# Shaping a nanobody against a RelE/StbE family toxin

## The starting design and how it sits

The starting design is a 124-residue nanobody (VHH) that leans on its target with two loops. The target is an addiction module toxin of the RelE/StbE family from Nevskiaceae, possibly just one domain of it.

Target: MKLRFTNRATRDLQRLRAFIADDNPLAARRKIDVLRRSIRTLLDQPQIGREIDQASGMRQWIAGDYVVRYFIDDQILTVNRIWHGKEERPALG

Starting design: QVQLQESGGGLVQAGGSLRLSCAASGRTFSLGTVGWFRQAPGKEREFVATVLLILDFTVYADFVKGRFTLSRDNAKNMVYLQMNSLKPEDTAVYYCGATDSGLLTTNPEDYGYWGQGTQVTVSS

Predicted complex (target, then binder):
């Protein structure tokens, strides 16, 4: 199974890392570790997220304080969006 | 575009160690993937190790477990491959490759950018 982050998901990660690093470097390291382990779990169990759109196969999974929106196509798990649970939920698409 | 430059290769006796470096320049690809591959004469390019840079998410080939470690230096835009307990069968040209997307893959055909390679020779 291959792992892909869309350009939008990559910008989401950049934003999240920047905010975490500014507040508390030690806590930032722990949160990145949690995200990394969560992505490994997702690759091992790709069906763990709830399907939120049947047409696209989009799924959503809560990974600690973060929500991961993703889909699987042609043996590639694509992370479409990732955000903090207290942020406004991104639109589909 | 991304330009990649490997260094750190050389001649070493079996059981020895080498540290390979991959320097990336050009457009910033802090969001991309950097991988190490190797090619012995007459063989296809073989996956060694890869990392998704934004998350420090690493994958190693099965034959590498315990001997090679991938690391990076964010300040220098460098990716390293520490190779320990080297064997004659590790003799190859080692290449670093990159993608400018967030695709983490072990398939060399998915990498769009390559360095020139650095020779590693392990004598018995």
């Amino acid at each position: 199974m291959k792992l892909r982050f869309t350009n939008r998901a990559t910008r989401d990660l950049q934003r999240l890392r920047a905010f975490i690093a500014d507040d508390n470097p030690l806590a930032a390291r722990r949160k990145i570790d949690v995200l990394r382990r969560s992505i490994r779990t997702l690759l091992d169990q790709p069906q763990i997220g709830r399907e939120i759109d049947q047409a696209s196969g989009m799924r959503q999974w809560i990974a600690g304080d973060y929500v991961v929106r993703y889909f699987i196509d042609d043996q590639i798990l694509t992370v479409n969006r990732i955000w903090h649970g207290k942020e406004e939920r991104p639109a589909l698409g | 575009q991304v330009q990649l430059q490997e260094s750190g290769g050389g001649l070493v006796q079996a059981g020895g160690s080498l540290r390979l470096s991959c320097a990336a320049s050009g457009r910033t690809f802090s969001l991309g993937t950097v991988g190490w591959f190797r090619q012995a004469p007459g063989k296809e390019r073989e996956f060694v190790a890869t990392v998704l840079l934004i998350l420090d998410f690493t994958v190693y080939a099965d034959f590498v477990k315990g001997r090679f470690t991938l690391s990076r230096d964010n300040a220098k835009n460098m990716v390293y491959l520490q190779m320990n307990s080297l064997k004659p069968e590790d003799t190859a040209v080692y290449y670093c490759g990159a993608t400018d997307s967030g695709l983490l893959t072990t398939n060399p055909e998915d990498y769009g950018y390559w360095g020139q390679g650095t020779q590693v020779t392990v004598s018995s």

Every structure and binding effect described here is predicted by computation, not measured. Numbering runs sequentially along each chain, without an antibody scheme. Target residues are always marked as such, and all others are the binder's.

CDR2 lies against the target's helices. I54 rests on target L13, Q14 and R17, L55 on target R36 and I39, and F57 on target R36, I39, R40 and L43. Hydrogen bonds involving backbone atoms tie this loop to those three arginines, while L52 reaches target F5.

CDR3 runs beside a target strand. G102 and L104 pair backbone to backbone with target F5 and L3, L103 lies against target R4, and D110 forms a salt bridge with target K2.

Each mutant is built on the running best and compared with it.

## The strand edge and the helical face

Q: What does T105H do in CDR3?

A: Predicted binding is reduced. T105 grazes target K2, whereas histidine finds no steady partner. Both backbone bonds to the strand and the D110 salt bridge disappear, suggesting that the ring unsettles the loop. The starting design remains the running best.

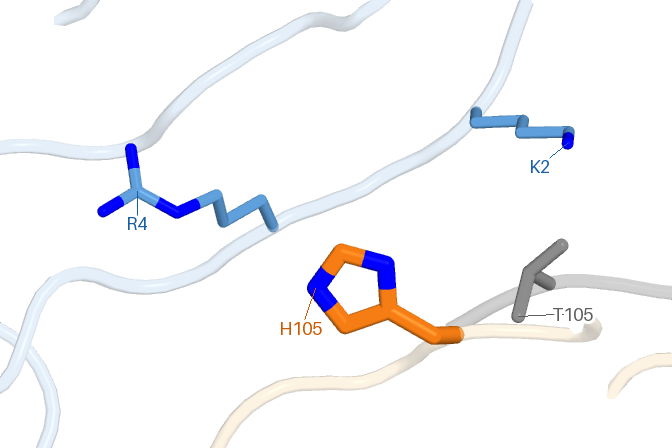
T105H near target K2 and R4, with the old side chain gray, the new one orange and target residues blue. Dashes in these pictures mark polar contacts in a single prediction; the text goes by what most predictions agree on, which may be fewer bonds.

Q: How does F57E/T58R fare in CDR2?

A: The predicted effect is negative, so neither swap is kept. E57 gains a salt bridge with target R40 but gives up the ring's contacts with target I39 and L43. R58 loses the backbone hydrogen bond to target R40. The new charge pair apparently cannot repay these losses.

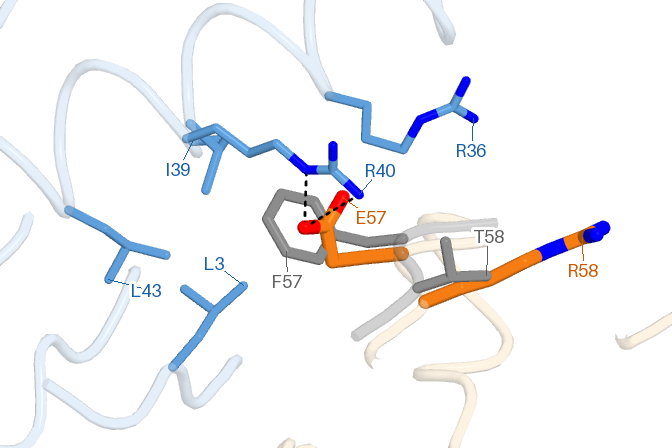
F57E/T58R with target L3, R36, I39, R40 and L43.

Q: What comes of L104V?

A: Predicted affinity increases, and this mutant becomes the running best. Like leucine, valine touches target L3 and pairs with its backbone, so the contacts do not explain the gain. Side chains branched at the beta carbon favor extended backbones, which may steady this stretch beside the strand.

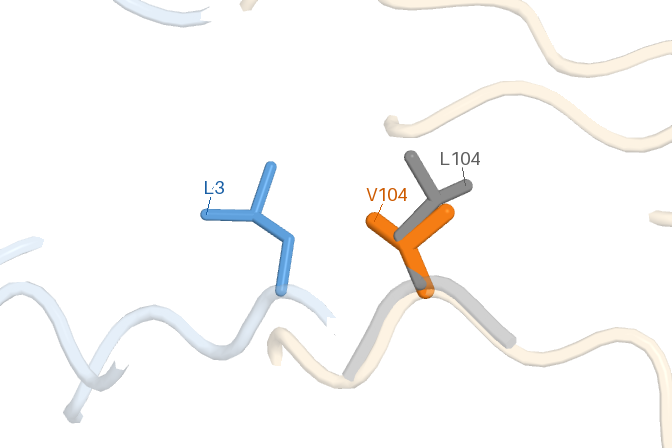
L104V beside target L3.

Q: What happens with L52M/F57Y?

A: The pair is expected to reduce affinity and is dropped. M52 still meets target F5. In the running best, F57 touches target L3, I39, R40 and L43, and tyrosine keeps all but I39. Its hydroxyl may suit this greasy patch poorly, though the more flexible methionine could also be responsible.

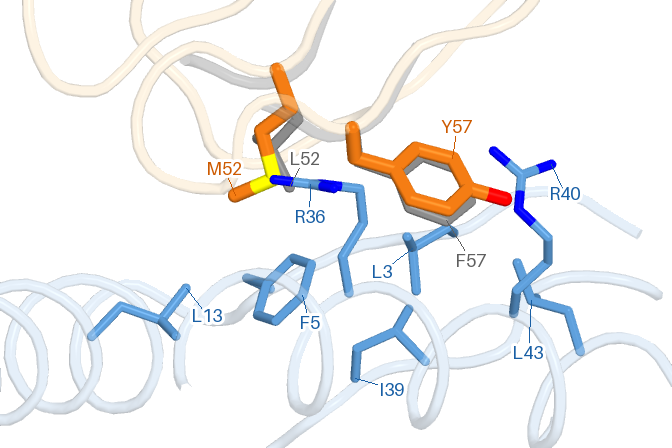
L52M/F57Y among target L3, F5, L13, R36, I39, R40 and L43.

Q: What does D56E change?

A: Predicted binding is essentially unchanged, and D56 stays. The longer acid trades a backbone hydrogen bond with target R36 for a salt bridge with target R29, while L55 slips off target I39. The gain and losses seem to cancel.

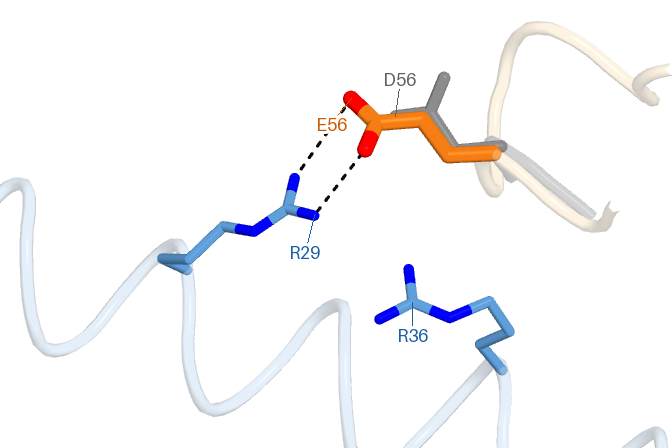
D56E with target R29 and R36.

Q: What is the effect of F57S?

A: It is predicted to be severely damaging and is discarded. The model can no longer place the binder reliably. Small, polar serine cannot cover target L3, I39 and L43 as the ring does, which points to F57 as a hydrophobic anchor.

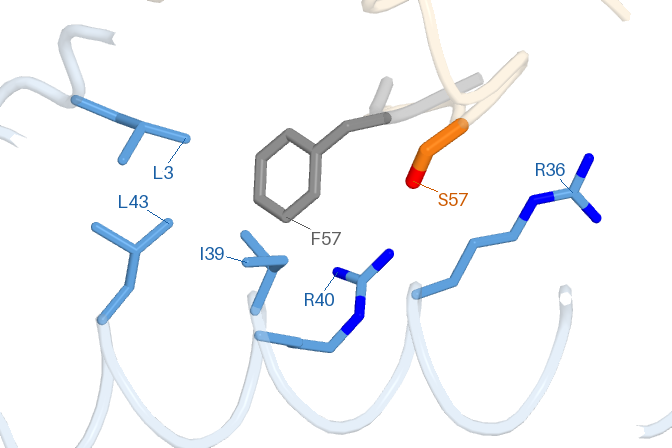
F57S with target L3, R36, I39, R40 and L43.

Q: How does F57D/L103S turn out?

A: Predicted affinity decreases sharply, and the running best stands. Again no trustworthy pose emerges. L103 only brushes target L3 and R4 beforehand, so losing the ring is the likelier cause, although the swaps are not separated. Nearby target arginines do not appear to make an acid a substitute for it.

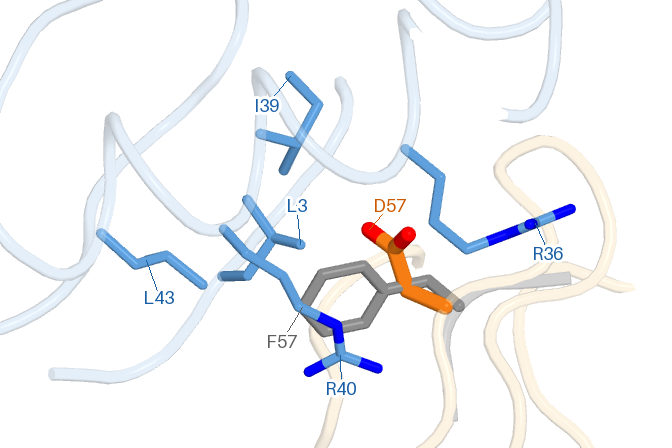
F57D, laid onto the earlier design's pose, with target L3, R36, I39, R40 and L43.

Q: What does T105N do?

A: The predicted effect is negative, and threonine is retained. Asparagine loses the light touch on target K2. Over in CDR2, L55 leaves target I39 and D56 loses its bond to target R36. Since histidine also disturbs contacts elsewhere, threonine may matter mainly for how the binder is seated.

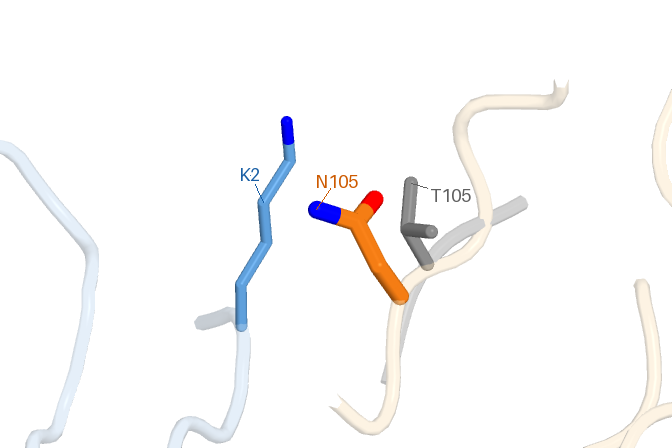
T105N near target K2.

Q: What follows from L55Q/D56Y?

A: Predicted binding is greatly reduced, and the pair is set aside. Beforehand, L55 nestles against target L35, R36 and I39, and both positions hydrogen-bond to target R36. The mutant docks differently, with Q55 bonding to target W61 and Y56 lacking a steady partner. Losing a nonpolar side chain and an acid together probably weakens the hold on that helix.

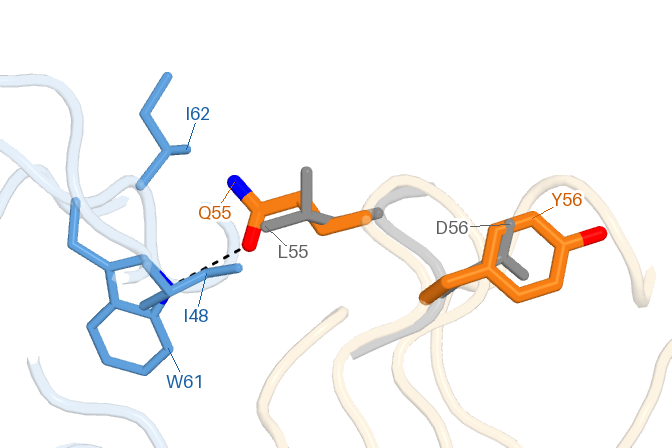
L55Q/D56Y with target I48, W61 and I62, the old binder laid onto the new pose.

## CDR3 along the strand, CDR2 on the helices

Q: What is the result of G102V/N107D?

A: The pair is predicted to be advantageous and gives the new running best. V102 keeps glycine's backbone bond to target F5 and adds side-chain contact with target F5 and T10. Where N107 has no steady partner, D107 forms a salt bridge with target K2, and T105 settles against that lysine too. These gains seem to outweigh contacts lost by L55 (target R36, I39) and F57 (target L3), but neither swap can be credited alone.

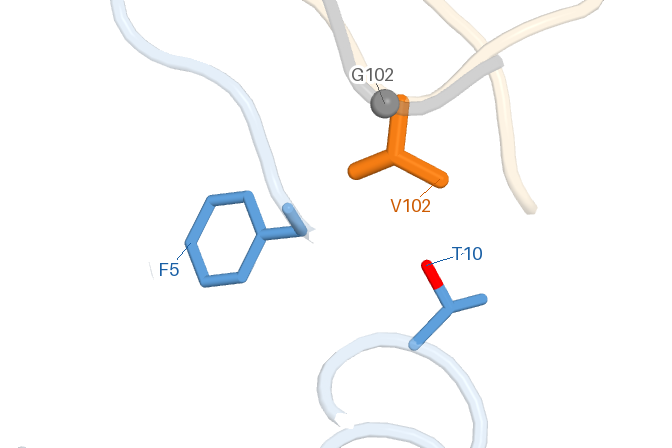
G102V beside target F5 and T10.

Q: How does T58Y/V104Y compare?

A: It is expected to reduce affinity greatly, so it is not carried forward. Y104 keeps its hold on target L3 and even reaches target L43. However, Y58 loses the bond to target R40, L52 parts from target F5, and I54 from target Q14. The bulky rings may pry CDR2 out of place.

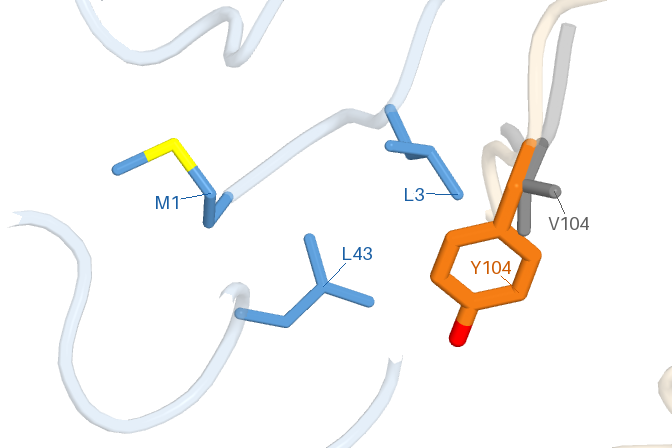
V104Y with target M1, L3 and L43.

Q: What happens with I54Y/L55E?

A: The predicted effect is strongly negative, and both swaps are rejected. In the running best, I54 touches target L13 and Q14, L55 touches target L13 and L35, and they hydrogen-bond to target R17 and R36 respectively. The mutant has no dependable pose. A large ring and a charge plausibly fit badly where two aliphatic side chains sat.

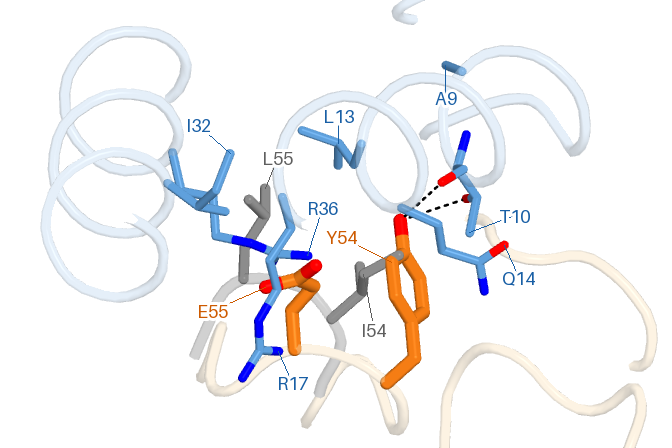
I54Y/L55E among target A9, T10, L13, Q14, R17, I32 and R36.

## CDR1 and the flanks of CDR3

Q: What does L31I/G32K do in CDR1?

A: Predicted binding is improved, making this the running best. L31 touches target Q14, but neither I31 nor K32 makes steady contact, and V102 loses target T10. The contacts offer no explanation, and an effect on loop shape is only a guess.

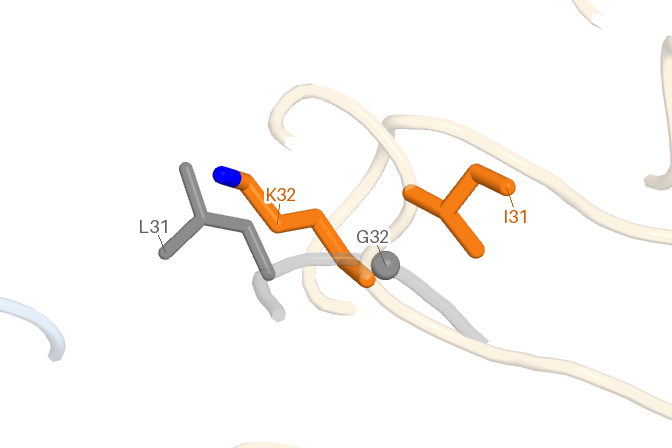
L31I/G32K, the old binder laid onto the new pose, with no target residue close enough to draw.

Q: What comes of L103I/P108K?

A: The pair is predicted to be tolerated, without displacing the running best. Isoleucine lies against target R4 as leucine does, and position 108 has no steady contact with either side chain. D107 gains some contact with target K2, to no clear effect.

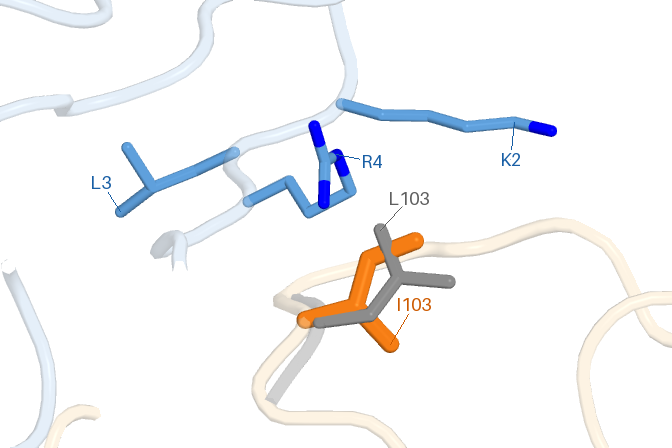
L103I with target K2, L3 and R4.

Q: And L103I alone?

A: Predicted affinity holds about level, so L103 stays. Contact with target R4 persists, and V102 regains target T10. Either isomer seems able to rest along the nonpolar stem of that arginine.

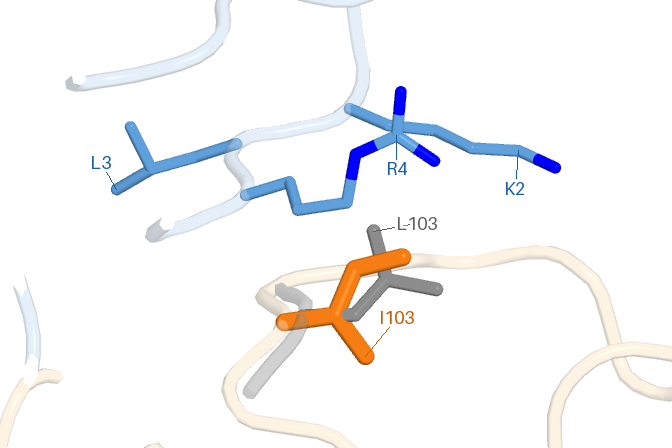
L103I as a single swap, with target K2, L3 and R4.

Q: And P108K alone?

A: The predicted effect is neutral, and proline is kept. Neither residue engages the target steadily, which probably explains the indifference. The added contact between D107 and target K2 reappears without evident benefit.

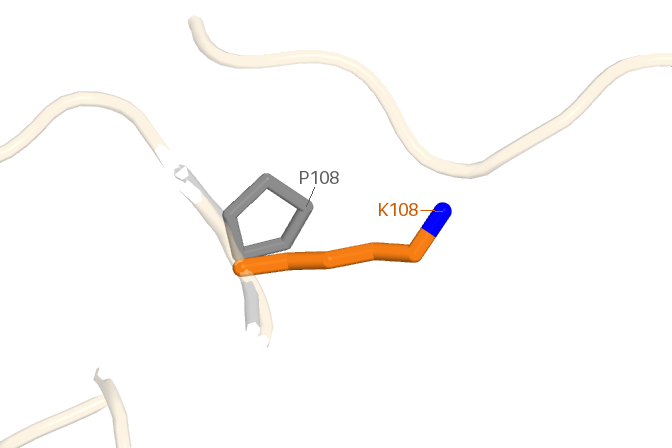
P108K, with no target residue close enough to draw.

## The resulting complex

The overall best carries L31I/G32K/G102V/L104V/N107D. Its interface is confidently modelled, and its predicted binding is greatly improved over the start.

Final design: QVQLQESGGGLVQAGGSLRLSCAASGRTFSIKTVGWFRQAPGKEREFVATVLLILDFTVYADFVKGRFTLSRDNAKNMVYLQMNSLKPEDTAVYYCGATDSVLVTTDPEDYGYWGQGTQVTVSS

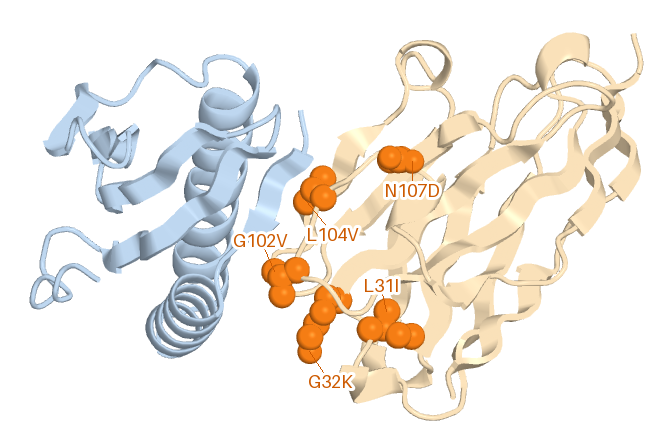
The whole final complex, with the target pale blue, the binder pale orange and side chains that differ from the start as orange spheres.

## What this target wants from a binder

On the helices, the predictions favor a hydrophobic CDR2. F57 covers target I39 and L43 between target R36 and R40, while aliphatic I54 and L55 meet target L13 and, for L55, target L35. L52 rests on target F5, and T58 keeps the bond to target R40. Position 56 accepts either acid, with aspartate ending up paired to target R36.

Along the strand, they favor backbone pairing with target F5 and L3 through compact valines at 102 and 104, threonine at 105, and acids at 107 and 110 facing target K2. Position 103 takes leucine or isoleucine, and 108 proline or lysine. I31 and K32 are favored as a pair, for reasons the contacts leave open.

The predictions argue against small or charged residues at 57, and against histidine or asparagine at 105. Mutants with polar residues at 55 or large side chains at 54, 58 or 104 also fare poorly, though only paired swaps test these. A new salt bridge appears most useful when the hydrophobic anchors and strand pairing stay in place.